# Side-chain replacements in a minibinder against a DUF86 domain-containing protein

The target was a DUF86 domain-containing protein from the TACK group.

Target sequence: MKKYTFTGLLNTIIRFEEELSKLLSEKGFMELAEESVKRRERLREVSNVIIVEMTLEPIYTIDFWVELDKIRKYKDPIEIRKAINDVYREVVEAVEPVSMEFANQLKSFI

Starting minibinder sequence: HQQQQQQQNLTPAERKAAAKRYEAASDYAFDRVDELKKEGTATRKDIKELVDYLLENVDDENFAEFFRHYAYRTLFA

Predicted complex (target, then binder):
Amino acid sequence: MKKYTFTGLLNTIIRFEEELSKLLSEKGFMELAEESVKRRERLREVSNVIIVEMTLEPIYTIDFWVELDKIRKYKDPIEIRKAINDVYREVVEAVEPVSMEFANQLKSFI
Amino acid sequence: HQQQQQQQNLTPAERKAAAKRYEAASDYAFDRVDELKKEGTATRKDIKELVDYLLENVDDENFAEFFRHYAYRTLFA
């Protein structure tokens, strides 16, 4: 479990998606890469709306670099899609108690 | 304590400005890694300096740790 500020978590997810889309393109999984780009674009849009939302409570959730490294090792796009969905399921669970609005945006990616 | 109290009392405009500074610091650090890769001259000290820059500007250890992994993989893997 890693401890995040709200802003730190949001920016970490955005950077995760940026690296994920590059990785998926390198693997030749262009449809998954396009989905990743769209999620990142929506996250930056949500950031502009939600950024004024403030929570003092830390958010504890997964290590996004570890999850990225796991995805690097998968060769099957079905396994990769499951791994991405698992990431968002964990993050939604962590975010729900502090921001239902952000959690709902993240749920839409599953 | 006093910094956390001040953050709790920030106006919406001040919170937005702080978030923009966070984003700008992040963009600078990640863009700098990409520049260093193209130049081919990076050292581990360059990564340390950028991590220190991020911690000074964003004060989020786990975001900085994500960046550290990214930088090492991009420049030296």

All structures and binding outcomes described here were computed rather than measured.

## 1. Q8N/A19S/N62L

Q8N/A19S/N62L brought a large decline in predicted affinity from the starting design, which remained the running best. Binder Asn62, in helix 4, had hydrogen-bonded to the backbone of target Lys3. Leucine still lay along that strand, but its side chain could not form the bond, a plausible cost. The other replacements kept their contacts, binder Asn8 with target Leu56 and binder Ser19 with target Ile51.

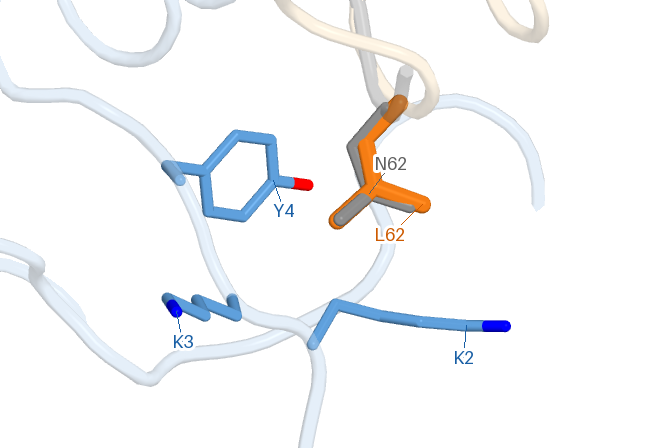
N62L beside target Lys2, Lys3 and Tyr4, with the old side chain gray, the new one orange and target residues blue. Each close-up shows one of several predicted models, with close polar atoms joined by dashes; the text follows the consensus of the predictions, so the two can differ.

## 2. F63T/F66Y/Y70R

The model indicated that F63T/F66Y/Y70R greatly weakened the interface. In binder helix 4, Thr63 traded a ring's packing for hydrogen bonds to target Gly8 and Thr12, while Tyr66 lost contact with target Phe16. Binder Arg70 formed salt bridges with target Glu18 and Glu19, but left Trp65 and approached the positive Lys22. The new polar contacts apparently could not repay the lost aromatic packing.

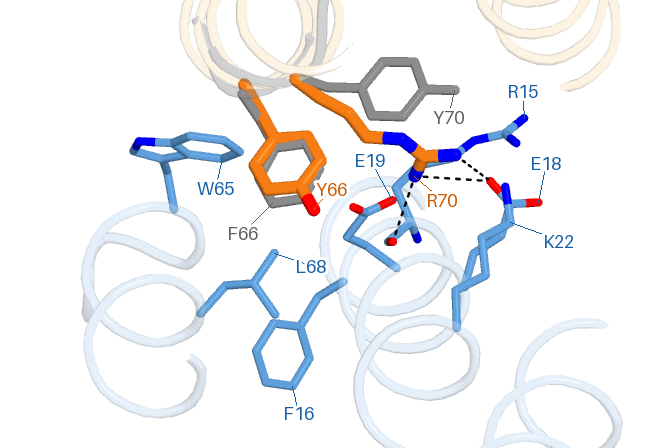
F66Y and Y70R near target Arg15, Phe16, Glu18, Glu19, Lys22 and Trp65.

## 3. Q8E/A19G/R73L

Predicted binding deteriorated sharply after Q8E/A19G/R73L. Binder Gly19 only grazed target Ile51, against which alanine had rested, and glycine may also have loosened helix 2. Binder Leu73 kept target Trp65 but lost Arg72, giving up packing along with a like-charge pairing. Binder Glu8 stayed against target Leu56.

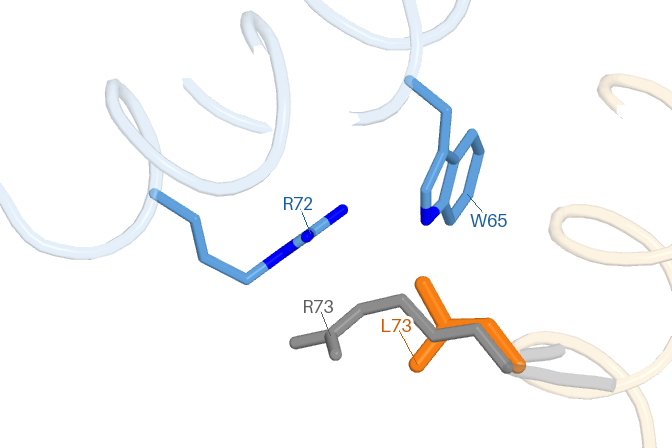
R73L with target Trp65 and Arg72.

## 4. Y22L/F66Y/Y70L

In the computational screen, Y22L/F66Y/Y70L was predicted to weaken binding substantially. Binder Leu22 no longer reached target Gly8, whereas Leu70 retained target Glu19 and Trp65. Binder Tyr66 again lost target Phe16, suggesting that its hydroxyl suited this largely nonpolar site poorly, although the accompanying replacements may have contributed.

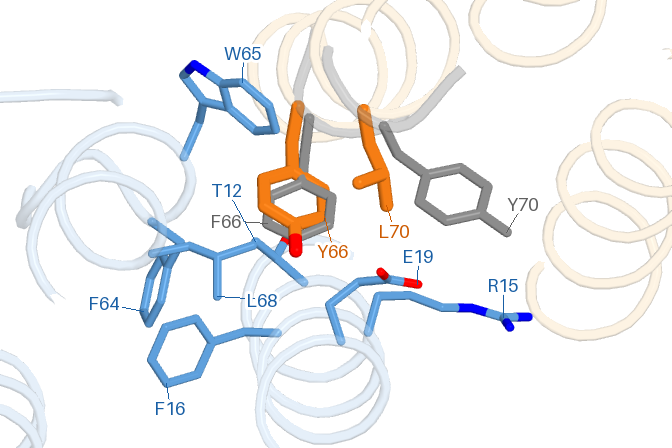
F66Y and Y70L among target Thr12, Phe16, Glu19, Phe64 and Trp65.

## 5. Q4E/A19N/H69K

Adding Q4E/A19N/H69K was expected to make binding tighter, and this mutant became the running best. Binder Asn19 preserved alanine's contact with target Ile51 and added a hydrogen bond to Asn11. In helix 4, binder Lys69 stayed against target Trp65 while forming a salt bridge with Asp63. Either addition could have helped, since both supplied a polar partner without sacrificing packing. Binder position 4 had no stable contact before or after, and binder Glu23 lost its salt bridge with target Arg44.

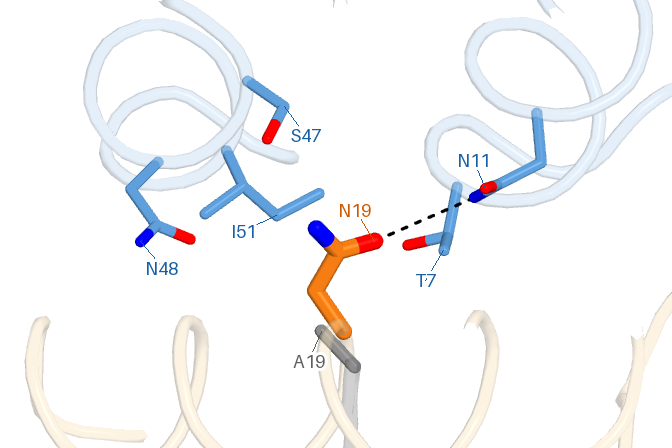
A19N among target Thr7, Asn11, Ser47, Asn48 and Ile51.

## 6. R15L/K69A

The R15L/K69A mutant's predicted affinity decreased. Binder Arg15, in helix 2, had donated hydrogen bonds to the backbone of target Val52 and Met54, where a helix gives way to a loop. Leucine, shorter and nonpolar, merely brushed target Ile51 and Val52. Binder Ala69 kept target Trp65 but lost the Asp63 salt bridge, so either replacement could have been responsible.

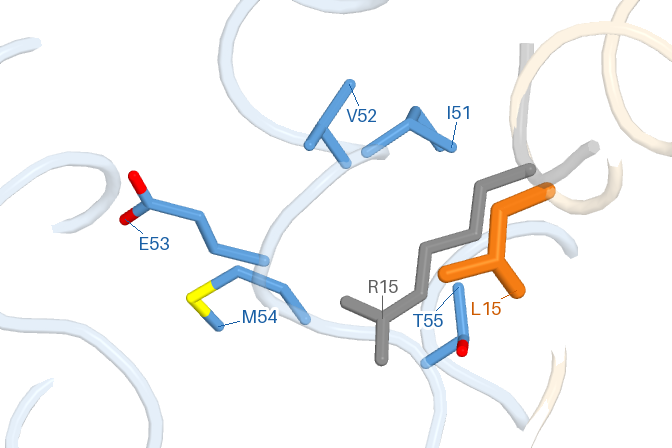
R15L beside target residues Ile51 to Thr55.

## 7. F30W/D60Q

F30W/D60Q produced no appreciable departure from the running best in predicted affinity and was not retained. Binder Trp30 lay against target Arg15, as phenylalanine had, and added a hydrogen bond to Glu19. In the binder loop, Gln60 kept a hydrogen bond to target Thr5 but lost the one to its backbone. The gain and loss may have cancelled, or both may have mattered little.

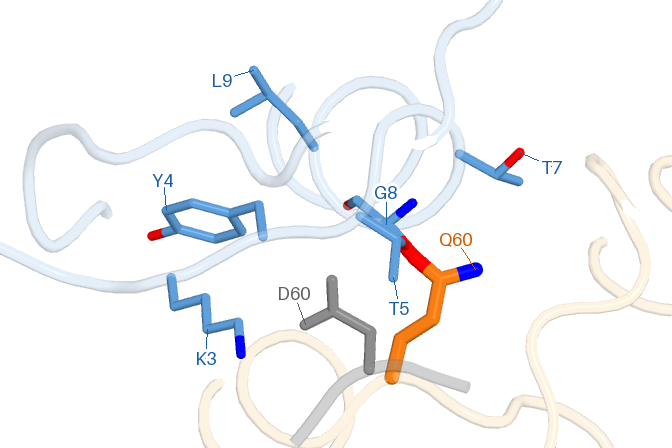
D60Q near target Tyr4, Thr5, Thr7 and Gly8.

## 8. R15H/E23I/F30M

According to the model, R15H/E23I/F30M severely weakened the interface. Binder His15 touched target Leu56 but lost the backbone hydrogen bonds to Val52 and Met54, perhaps for lack of reach. Binder position 23 remained marginal, and Met30 still met target Arg15. Binder Asp60 also lost its hydrogen bonds to target Thr5, so the disturbance extended beyond the replaced residues.

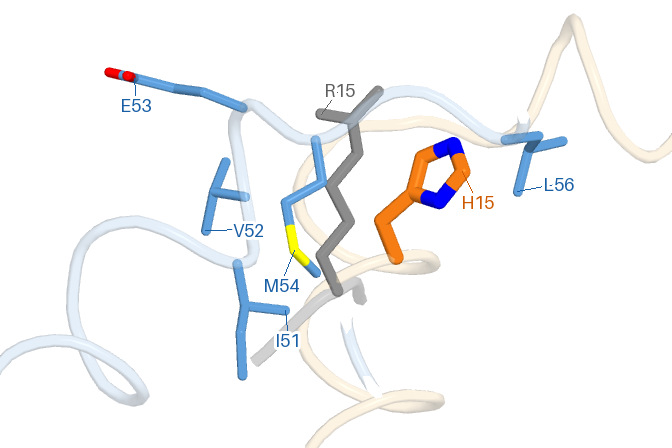
R15H with target Ile51, Val52, Met54 and Leu56.

## 9. N19H/D60N/R73Y

Modelled binding remained comparable after N19H/D60N/R73Y, and the running best stood. Binder His19 kept target Ile51 and hydrogen-bonded to Ser47 instead of Asn11. Binder Asn60 stayed against target Thr5 without hydrogen bonding, while Tyr73 preserved the contacts with target Trp65 and Arg72 without a repelling charge. These positions appeared to allow some variation where packing survived.

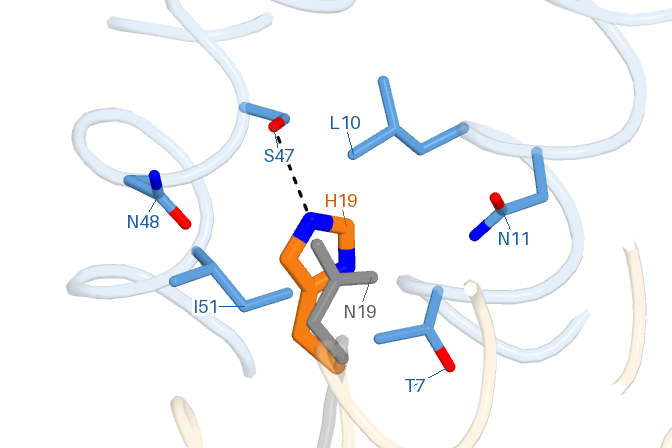
N19H near target Asn11, Ser47, Asn48 and Ile51.

## 10. R15K/Y70F

R15K/Y70F was predicted to strengthen binding and was carried forward as the running best. Binder Lys15 maintained arginine's hydrogen bonds to the backbone of target Val52 and Met54, and its flexible chain also settled against Ile51. Binder Phe70 retained tyrosine's contacts with target Glu19 and Trp65, and neighbouring Phe66 now reached Glu19 too. Closer packing may explain the gain, but neither replacement was tested alone.

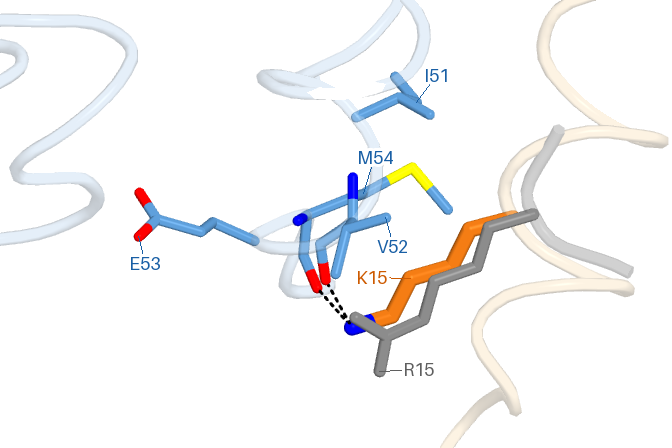
R15K beside target Ile51, Val52, Glu53 and Met54.

## 11. N19Q/S26R/F30Q

Introducing N19Q/S26R/F30Q was expected to make binding much weaker. The complex could not be modelled reliably, leaving the new contacts unknown. Binder Ser26 and Phe30 had both engaged target Arg15, so an arginine at position 26 might have repelled it just as the supporting ring was removed. Glutamine also lengthened the binder side chain that had bonded to target Asn11.

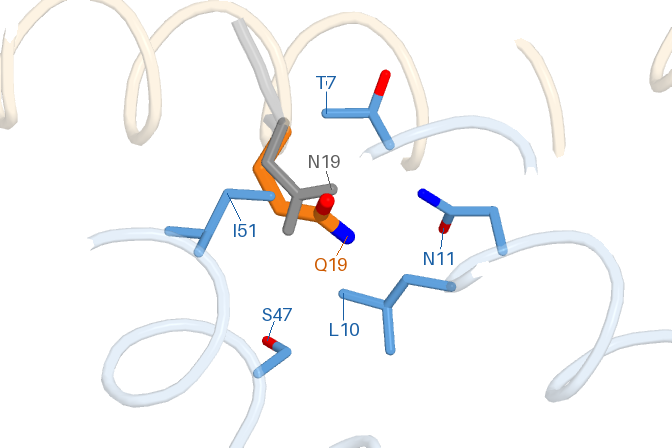
N19Q, laid onto the earlier design's pose, near target Asn11, Ser47 and Ile51.

## 12. K15V/S26D/R73E

Computed affinity fell steeply in the K15V/S26D/R73E mutant. Binder Val15 touched target Ile51 and Val52 but could not supply lysine's hydrogen bonds. Binder Asp26 formed a salt bridge with target Arg15, yet binder Asn19 and Tyr22 lost their hold on target Asn11. Binder Glu73 left target Arg72 and lay near the similarly charged Asp69. Charge pairing at one site was evidently insufficient to offset these changes.

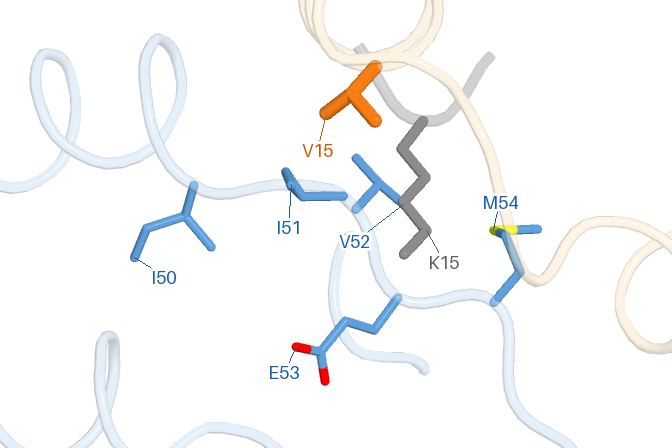
K15V beside target residues Ile50 to Met54.

## 13. K15Y/F66L

K15Y/F66L gave a large decline from the running best in predicted affinity. Binder Tyr15 touched only target Met54 and made none of lysine's backbone hydrogen bonds. Binder Leu66 kept target Thr12 and Trp65, with a backbone hydrogen bond to the latter, but lost Arg15, Phe16, Glu19, Phe64 and Leu68. Hydrophobicity alone seemed inadequate for a site that the flat ring had filled, although the replacement at position 15 confounded the comparison.

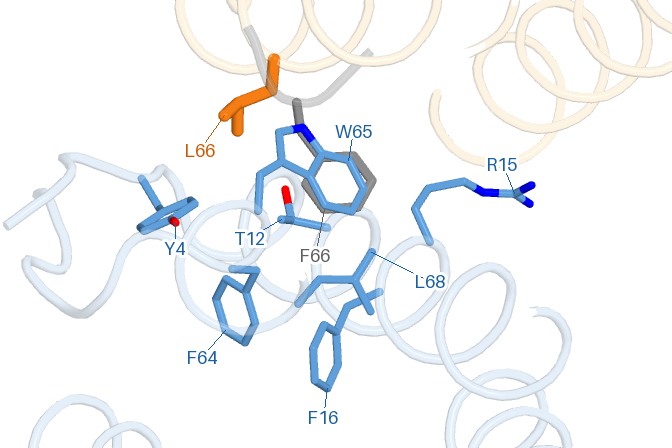
F66L among target Thr12, Arg15, Phe16, Phe64, Trp65 and Leu68.

## 14. K15R/Y22A/F70Y

The model indicated that K15R/Y22A/F70Y left the interface about as strong, and the mutant was not adopted. The restored binder Arg15 bonded to the same target backbone as lysine, and Tyr70 still met target Glu19 and Trp65. Binder Ala22 gave up most of tyrosine's contact with target Thr7, Gly8 and Asn11, suggesting that this ring was dispensable. New links from binder Asn19 to target Asn48 and from binder Asp27 to target Arg44 may have compensated. The result also cautioned against strongly preferring lysine at 15 or phenylalanine at 70.

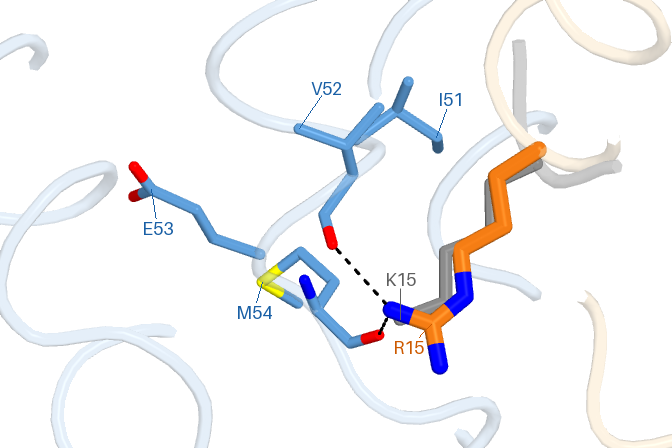
K15R with target Ile51, Val52, Glu53 and Met54.

## 15. K16R/S26H

Predicted binding deteriorated markedly after K16R/S26H. Binder Lys16 had rested against target Asn48, which arginine only skimmed. Binder His26 lost serine's hydrogen bond to target Arg15, and binder Asn19 and Tyr22 both lost their interactions with target Asn11. The bulkier side chains may have unseated helix 2.

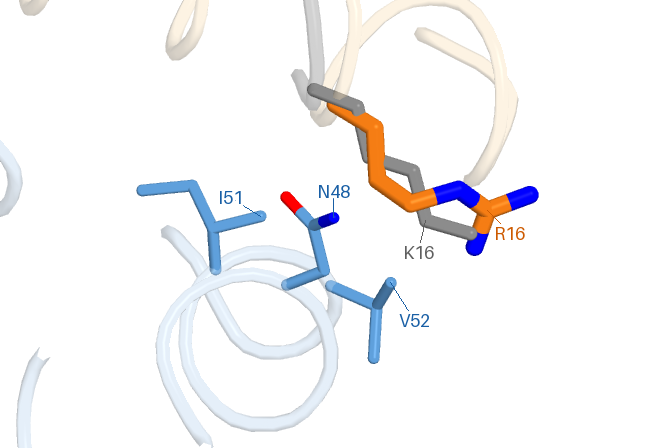
K16R near target Asn48, Ile51 and Val52.

## 16. S26I/F66Y/F70Y

The screen predicted that S26I/F66Y/F70Y would weaken binding greatly. Binder Ile26 met target Asn11 but could not hydrogen-bond to Arg15. Binder Tyr66 bonded to the backbone of target Phe16 while losing its packing against Phe16, Glu19 and Leu68, and Tyr70 lost target Trp65. Because tyrosine at 70 had been tolerated earlier, positions 26 and 66 were the likelier causes.

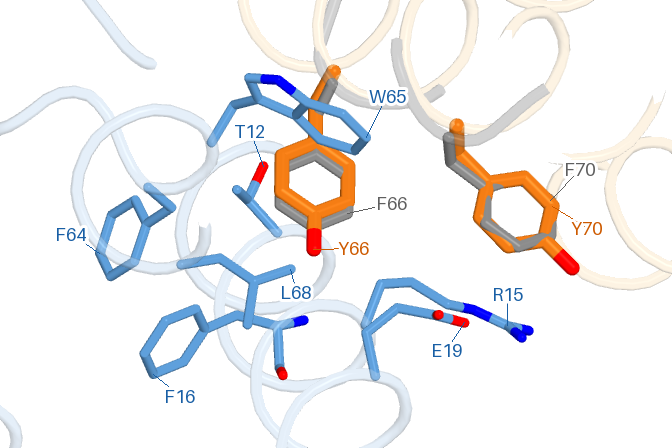
F66Y and F70Y among target Arg15, Phe16, Glu19, Trp65 and Leu68.

## 17. Y22W/D60T/F66L

With Y22W/D60T/F66L, binding was expected to be far weaker. No dependable arrangement of the complex emerged, so contacts could not explain the result. Leucine again removed the ring at binder position 66, but the larger Trp22, where tyrosine had faced target Gly8, or Thr60, where aspartate had bonded to target Thr5, could also have interfered.

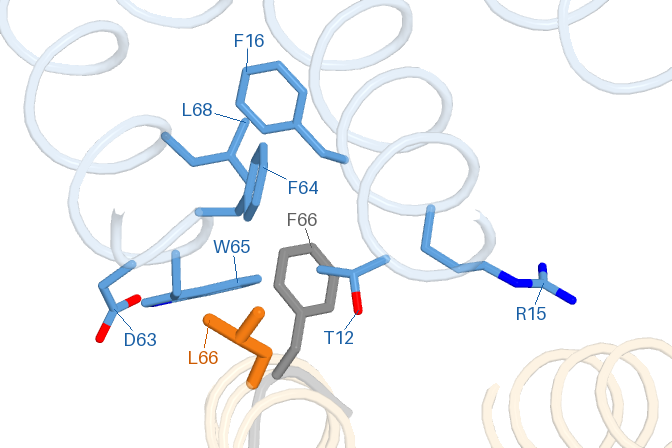
F66L, laid onto the earlier design's pose, near target Thr12, Phe16, Phe64 and Trp65.

## The final design and the target's preferences

The best design overall was mutant 10, carrying Q4E/R15K/A19N/H69K/Y70F. It was predicted to bind far better than the starting design, with a confidently modelled interface.

Final minibinder sequence: HQQEQQQQNLTPAEKKAANKRYEAASDYAFDRVDELKKEGTATRKDIKELVDYLLENVDDENFAEFFRKFAYRTLFA

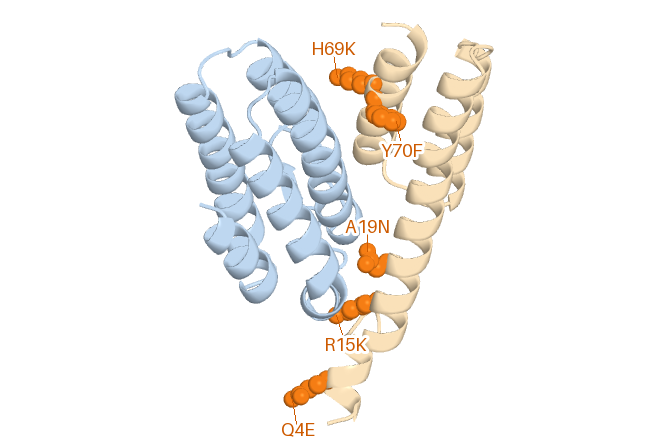
The whole final complex, with the target pale blue, the binder pale orange and side chains differing from the start as orange spheres.

In binder helix 4, the predictions favored phenylalanine at 66, set among target Thr12, Phe16, Phe64, Trp65 and Leu68. It was supported by Phe63, an aromatic residue at 70 and Asn62, which bonded to the target strand. Lys69 lay against target Trp65, although its salt bridge was absent from the final model.

In binder helix 2, the predictions favored a long hydrogen-bond donor at 15, lysine or arginine, to reach the backbone of target Val52 and Met54. Position 19 suited asparagine or histidine, which combined a hydrogen bond with contact to target Ile51, and position 26 suited a small serine facing target Arg15. Binder positions 22, 30, 60 and 73 each tolerated some change.

Because replacements were always combined, these preferences remained inferences. The predictions argued against tyrosine or leucine at binder position 66, short or ring-bearing side chains at 15, larger or charged residues at 26, and trading aromatic packing for additional polar contacts.